# Side-chain substitutions in a minibinder against ribonuclease H

The target is a ribonuclease H from the Patescibacteria group: MPLYLGGDDSVQKSILLHYDVEIWTDGACINNGTPRARAAWAFVSGDTEMAGLVEGKQTNNVAEGLAIYHALVWAGEQGHKKIKLSTDSQISLFNLQKDPHKVKVNADIFHNIAAVIKKYGLVVQYIKVLGHSGDIGNDRVDKLANSTARG

The starting design is an 80-residue minibinder: QRQSFRVRAPALRTADGRFDLIVQVIDEDDEPDPGRPFSIWPITRREAALFRVGEPVETDYSADDNSTTDDLVQALARAR

The predicted pose of the binder on its target:
Amino acid sequence: MPLYLGGDDSVQKSILLHYDVEIWTDGACINNGTPRARAAWAFVSGDTEMAGLVEGKQTNNVAEGLAIYHALVWAGEQGHKKIKLSTDSQISLFNLQKDPHKVKVNADIFHNIAAVIKKYGLVVQYIKVLGHSGDIGNDRVDKLANSTARG
Amino acid sequence: QRQSFRVRAPALRTADGRFDLIVQVIDEDDEPDPGRPFSIWPITRREAALFRVGEPVETDYSADDNSTTDDLVQALARAR
């Protein structure tokens, strides 16, 4: 958990200094953009690793969104409330910060994410990670998503 | 597809010498809401200098379902 030096900005005070669980999410899509595309979603949290094949439209961005959805369902089922969630998916981060009805692509996924957050009363702090940047959690989940997509 | 966002505060220094950028999307309503969701982008000091608090950043960010994840911060750093 980062320790912030100085400042008492109101936004800084809104940052979760304590969370119940930290989760990394990722999606993978083999042959993305082709008729043979095969996508998988994954998340990791502590010793928990979960993954699955995408049903329906096979794209990387669908996989990324579903990973977040499944991670938050799991967190809610575990009784967690304050979630630190890391993803390298820029488009997912943008979509998560909008009202779901303003999401233009893959809107159903983000409606379902919003519904899960409401259902379990989750408070989620979203962290952008750089893909392939050496972040251990992101490396773990990246490998899991890719191995799942490969079969 | 166009996305606009802004940083909400000066980059927050962490004890390990890194910086955290607080980012909020600007939607079409552009209404102030202190409770509106934000994301935290861990960045370098050099990358932090690319952003001015409250100043909109507009990007023609590809939301193509077939695209791979793109690192917008690194792209902005290279352009400046």

The site centers on a helical patch of the target containing Gln90, Ile91, Phe94 and Gln97. On either side, the binder forms backbone hydrogen bonds with target Tyr126 and Lys128 and with target Leu3 and Leu5. All structures and binding outcomes here are computed, and none is measured. Each mutant is made from, and compared with, the best design so far, called the parent sequence.

## 1. Pro37→Asp and Ala63→Ile

Binder Pro37, in a loop, packs against target Gln97, while Ala63, in the fifth strand, only grazes target Ile91. The predicted binding call for the pair is a large loss.

The mutant has no reliable modelled pose, so its contacts cannot be read. Replacing a rigid proline with a charge may disturb the loop, or isoleucine may be too bulky, but the two effects cannot be separated.

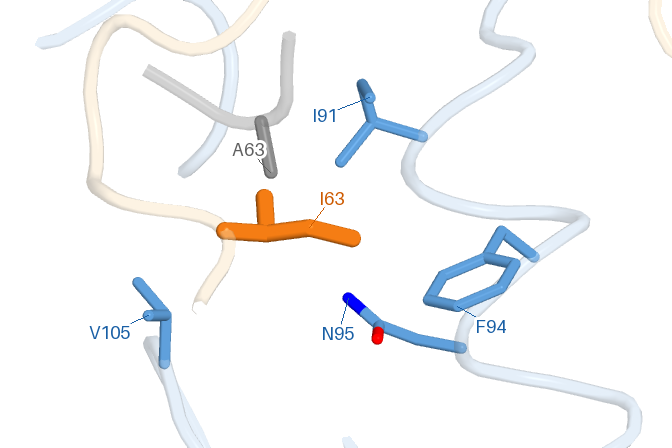
Ala63→Ile near target Ile91, Phe94, Asn95 and Val105, with the old side chain gray, the new one orange and target residues blue. In every panel, a dashed line is a polar contact in that particular model; the discussion ignores those that don't recur across predictions.

## 2. Asp29→Asn and Thr68→Leu

Both binder positions lie in loops: Asp29 forms a salt bridge with target Lys102, and Thr68 brushes target Asn60. The computed effect on binding is strongly detrimental.

Neutral Asn29 loses the salt bridge, and Leu68 packs against target Gln90 and Phe94. The pose shifts, breaking the backbone hydrogen bonds to target Leu3 and Leu5. These losses plausibly outweigh the new packing, though neither substitution is isolated.

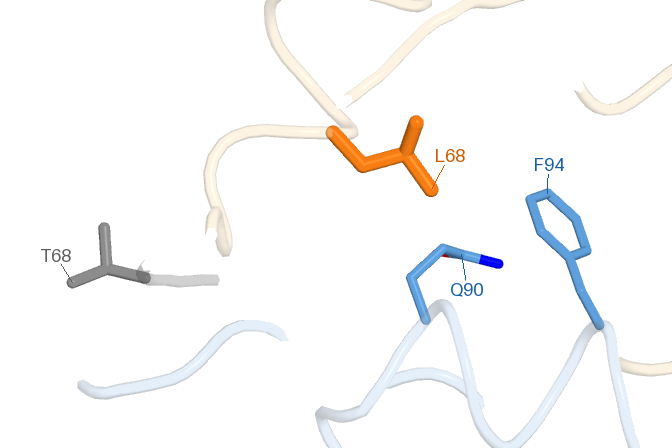
Thr68→Leu with target Gln90 and Phe94, the old binder overlaid on the new pose.

## 3. Asp60→Glu

Binder Asp60, in the fifth strand, has no persistent contact with the target. Against the parent sequence, predicted binding is about equivalent.

Glu60 keeps the charge and also makes no lasting contact, which probably explains the tolerance. The substitution is not kept.

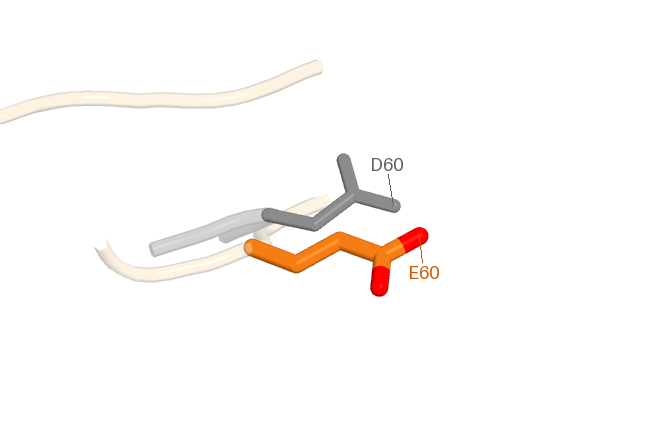
Asp60→Glu, with no target residue close enough to draw.

## 4. Gln24→Ile

Binder Gln24, in the third strand, makes only marginal contact with target Gln97. In terms of predicted binding, Gln24→Ile is a large step backward.

No pose is modelled with confidence. So slight an original contact does not explain the loss, although a branched, nonpolar side chain might disturb the binder's own structure here.

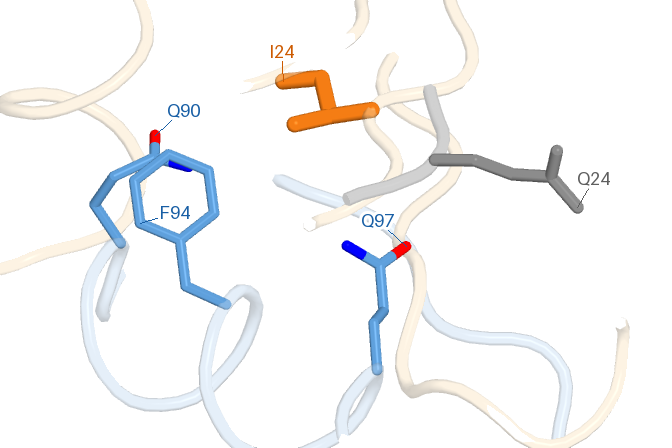
Gln24→Ile near target Gln90, Phe94 and Gln97, the mutant overlaid on the earlier design's pose.

## 5. Ala63→Val

Binder Ala63 offers only a methyl group, which scarcely reaches target Ile91. Judged against the parent sequence, the mutant's modelled hold on the target is far firmer.

Val63 packs against target Gln90, Ile91 and Phe94. The pose shifts: binder Phe5 gains target Asn95 and Lys98, while binder Gln3 trades Phe94 and Lys98 for Val105. Valine suits a strand and probably fills space that alanine leaves open. Isoleucine in mutant 1 may have been too large, or undermined by Asp37. This mutant becomes the parent sequence.

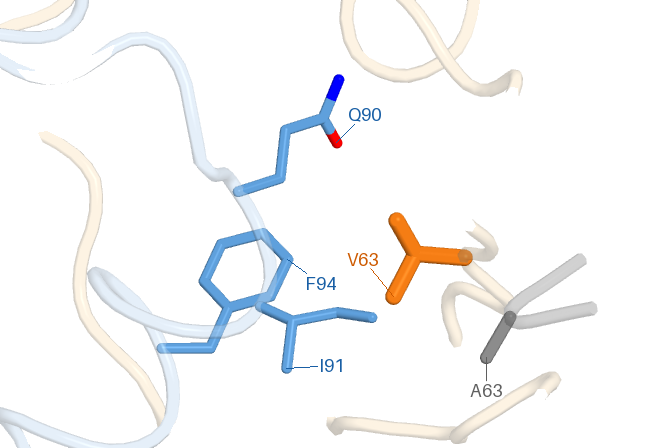
Ala63→Val with target Gln90, Ile91 and Phe94, the old binder overlaid on the new pose.

## 6. Ser39→Gln

Binder Ser39, in the fourth strand, hydrogen-bonds to target Gln97 and packs against Leu93 and Tyr126. The predicted call for Ser39→Gln is a large loss of binding.

Gln39 bonds to the backbone of target Leu93 and only packs against Gln97. Binder Val25 loses target Lys98, and binder Pro37 loses Gln97. The position appears to need a short polar group, with a longer one displacing its neighbors.

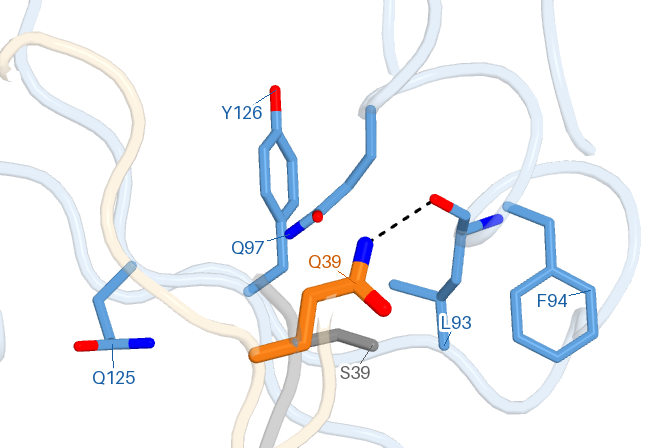
Ser39→Gln among target Leu93, Phe94, Gln97, Gln125 and Tyr126.

## 7. Ala11→Val and Asp65→Glu

Binder Ala11, in the second strand, makes no lasting target contact, and Asp65, in a loop, now hydrogen-bonds to target Asn32 and Asn61. The computed effect on binding is favorable.

Glu65 keeps the bond to Asn32 and exchanges Asn61 for packing against target Asn60. Val11 remains off the interface, but neighboring Leu12 gains contact with the target's Val11. Either glutamate's reach or valine's preference for strands could contribute. Both substitutions enter the parent sequence.

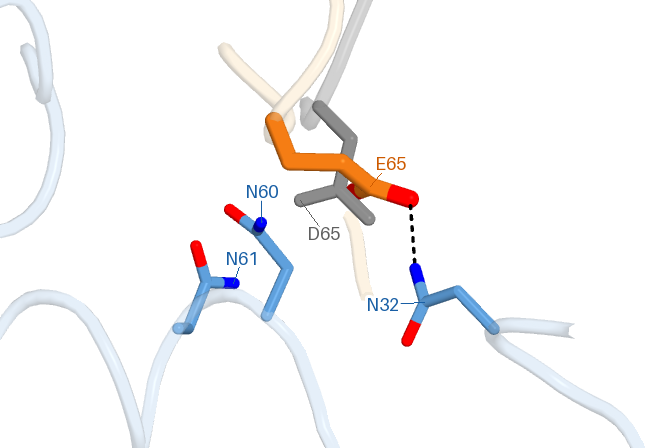
Asp65→Glu with target Asn32, Asn60 and Asn61.

## 8. Phe38→Trp and Thr68→Asp

In the binder's loops, Phe38 packs against target Ser14 and Ile15, and the backbone of Thr68 now hydrogen-bonds to target Gln90. Relative to the parent sequence, predicted binding is weaker.

Trp38 keeps both contacts and adds target Val11. Asp68 loses its bond to Gln90, as does binder Ser67, and binder Val63 no longer packs there. Disruption around Gln90 is a plausible cause, although tryptophan's share is unknown.

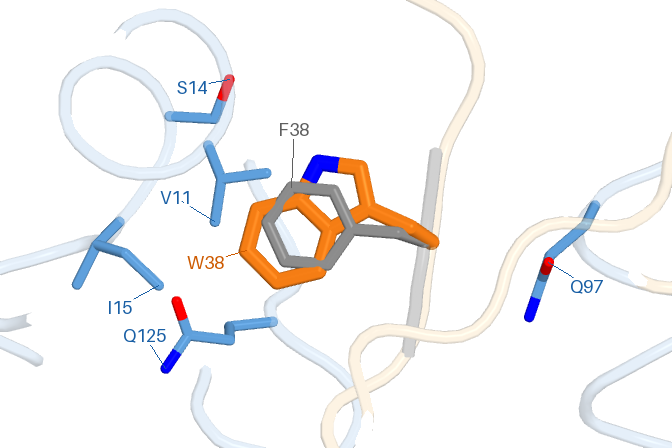
Phe38→Trp near target Val11, Ser14 and Ile15.

## 9. Ile22→Met

Binder Ile22, in the third strand, packs against target Tyr4 and Val11. In terms of predicted binding, Ile22→Met is neither a gain nor a loss.

Met22 touches the same two residues, suggesting that this patch accepts either nonpolar shape. The parent sequence keeps isoleucine.

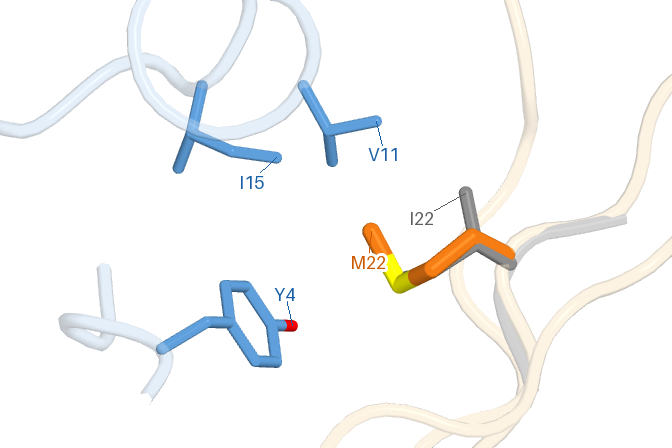
Ile22→Met with target Tyr4, Val11 and Ile15.

## 10. Phe5→Met

Binder Phe5, in the first strand, lies against target Phe94, Asn95 and Lys98. Judged against the parent sequence, the mutant's modelled hold is looser.

Met5 reaches only Phe94, and binder Gln3 loses target Val105. A broad aromatic ring probably covers this surface better than a narrow, flexible chain.

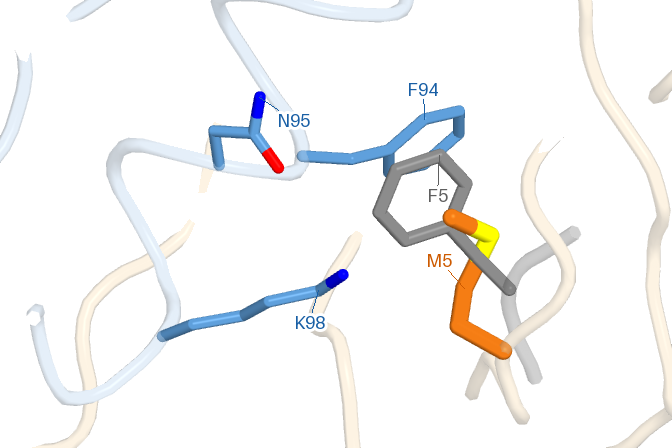
Phe5→Met with target Phe94, Asn95 and Lys98.

## 11. Glu47→Gln

Binder Glu47, in the first helix, makes no regular contact with the target. The predicted binding call is no change.

Gln47 also stays off the interface, so the charge here seems to matter little. The substitution is not retained.

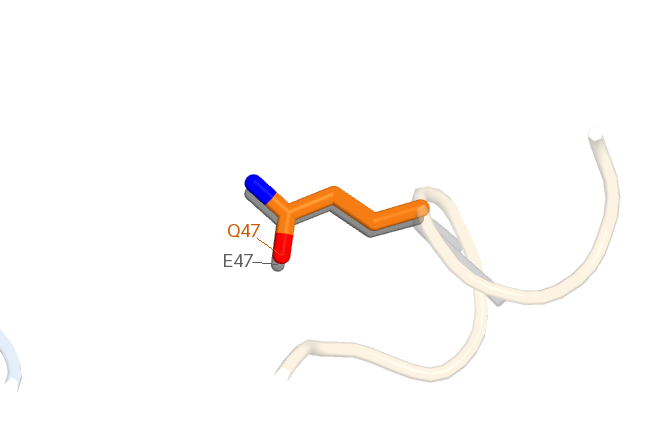
Glu47→Gln, with no target residue near enough to show.

## 12. Arg13→Glu and Ser67→Ala

Binder Arg13, in the second strand, pairs backbone to backbone with target Leu5, and the backbone of loop residue Ser67 bonds to target Gln90. The computed effect on binding is neutral.

Glu13 preserves the pairing and adds packing against Leu5, while Ala67 only skims Gln90. A main-chain bond can plausibly survive a charge reversal, though a small gain and loss may also cancel. Neither substitution is kept.

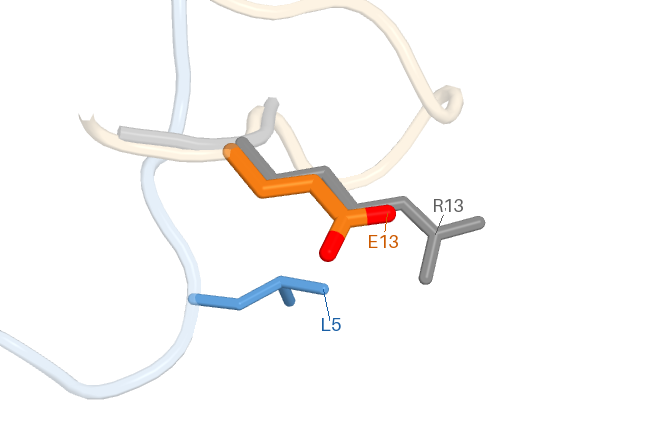
Arg13→Glu beside target Leu5.

## 13. Pro42→Arg

Binder Pro42, in the fourth strand, packs against target Ile127. Compared with the parent sequence, predicted binding is roughly equivalent.

Arg42 makes no persistent contact, and binder Leu12 loses target Val11. Both lost contacts therefore appear to contribute little on their own. The parent sequence is unchanged.

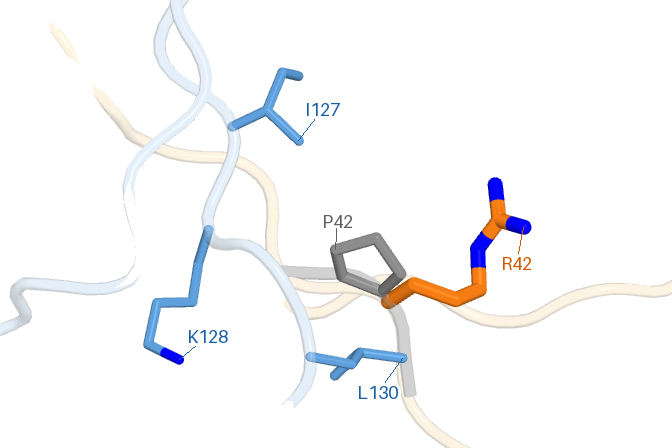
Pro42→Arg near target Ile127, Lys128 and Leu130.

## 14. Glu65→Asp and Thr69→Ser

Binder Glu65 bonds to target Asn32 and packs against Asn60, while Thr69, in the second helix, bonds to target Lys128. In terms of predicted binding, the pair is a step backward.

Ser69 preserves the Lys128 bond, but Asp65 bonds only to target Asn61. Together with mutant 7, this suggests that the longer acid fits better, although neither comparison isolates position 65.

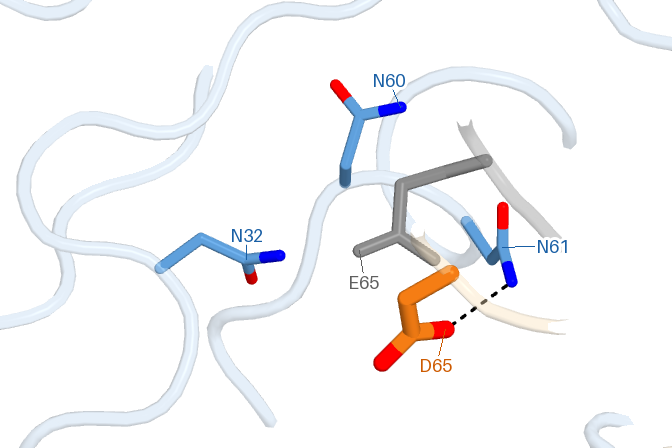
Glu65→Asp with target Asn32, Asn60 and Asn61.

## 15. Leu12→Arg and Val63→Leu

Binder Leu12, in the second strand, packs against target Tyr4, Gly7 and Val11, and Val63 against target Gln90, Ile91 and Phe94. Judged against the parent sequence, the mutant's modelled hold is looser.

Arg12 loses all three contacts. Leu63 keeps its partners, while binder Phe5 exchanges target Asn95 for Ile91. A charged residue probably suits the nonpolar patch at position 12 poorly, but the extra bulk at 63 may also contribute.

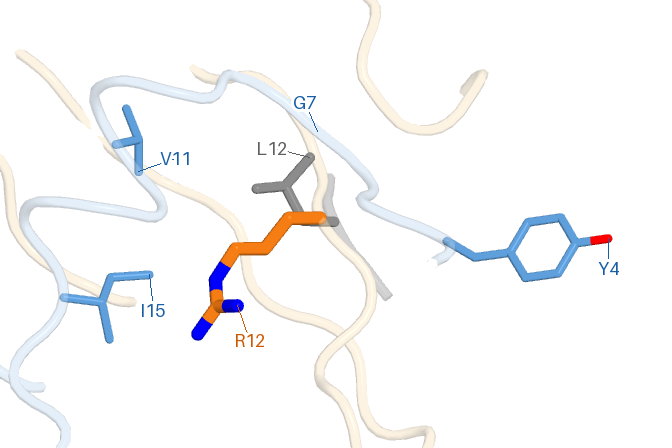
Leu12→Arg near target Tyr4, Gly7, Val11 and Ile15.

## 16. Thr68→Ile

Binder Thr68 engages target Gln90 through a backbone hydrogen bond. The predicted binding call for Thr68→Ile is a loss.

Ile68 makes no lasting contact, and binder Val63 and Ser67 also lose Gln90, as in mutant 8. Threonine may support the loop shape that presents these backbone groups. That would fit the predicted losses with leucine and aspartate, although both came with a second substitution.

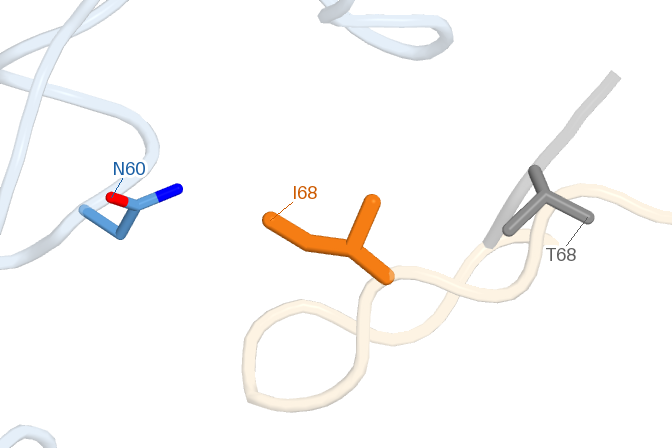
Thr68→Ile near target Asn60, the old binder overlaid on the new pose.

## Final design

The best design overall is mutant 7: QRQSFRVRAPVLRTADGRFDLIVQVIDEDDEPDPGRPFSIWPITRREAALFRVGEPVETDYSVDENSTTDDLVQALARAR

It carries Ala11→Val, Ala63→Val and Asp65→Glu. Its modelled interface is confident, and it is predicted to bind far better than the starting design.

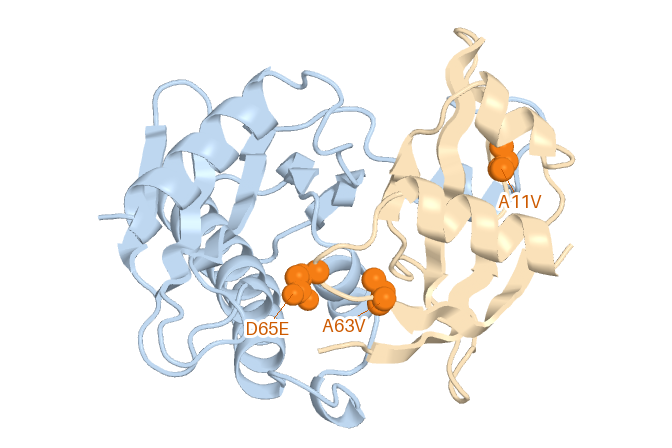
The final complex, with the target pale blue, the binder pale orange and side chains that differ from the start as orange spheres.

## What the predictions favor at this site

The predictions favor close nonpolar packing around target Phe94, with a compact valine at binder position 63 and an aromatic ring at 5. Binder Val25, Trp41 and Tyr61 also cover this patch but are untested. Target Tyr4 and Val11 appear to suit nonpolar side chains: leucine at binder position 12, and isoleucine or methionine at 22. The final model also retains backbone pairing through binder positions 13, 15 and 40.

At the polar contacts, the predictions favor a small serine at binder position 39 for target Gln97, threonine at 68 for the loop against target Gln90 and, less certainly, glutamate at 65 for target Asn32 and Asn60. Binder positions 13, 42, 47 and 60 tolerate the changes tried.

The clearest things to avoid are lengthening residue 39, removing the ring at 5, and placing isoleucine at 24 or 68. Paired substitutions also caution against a charge at 12 or 37, side chains larger than valine at 63, and loss of the acid at 29.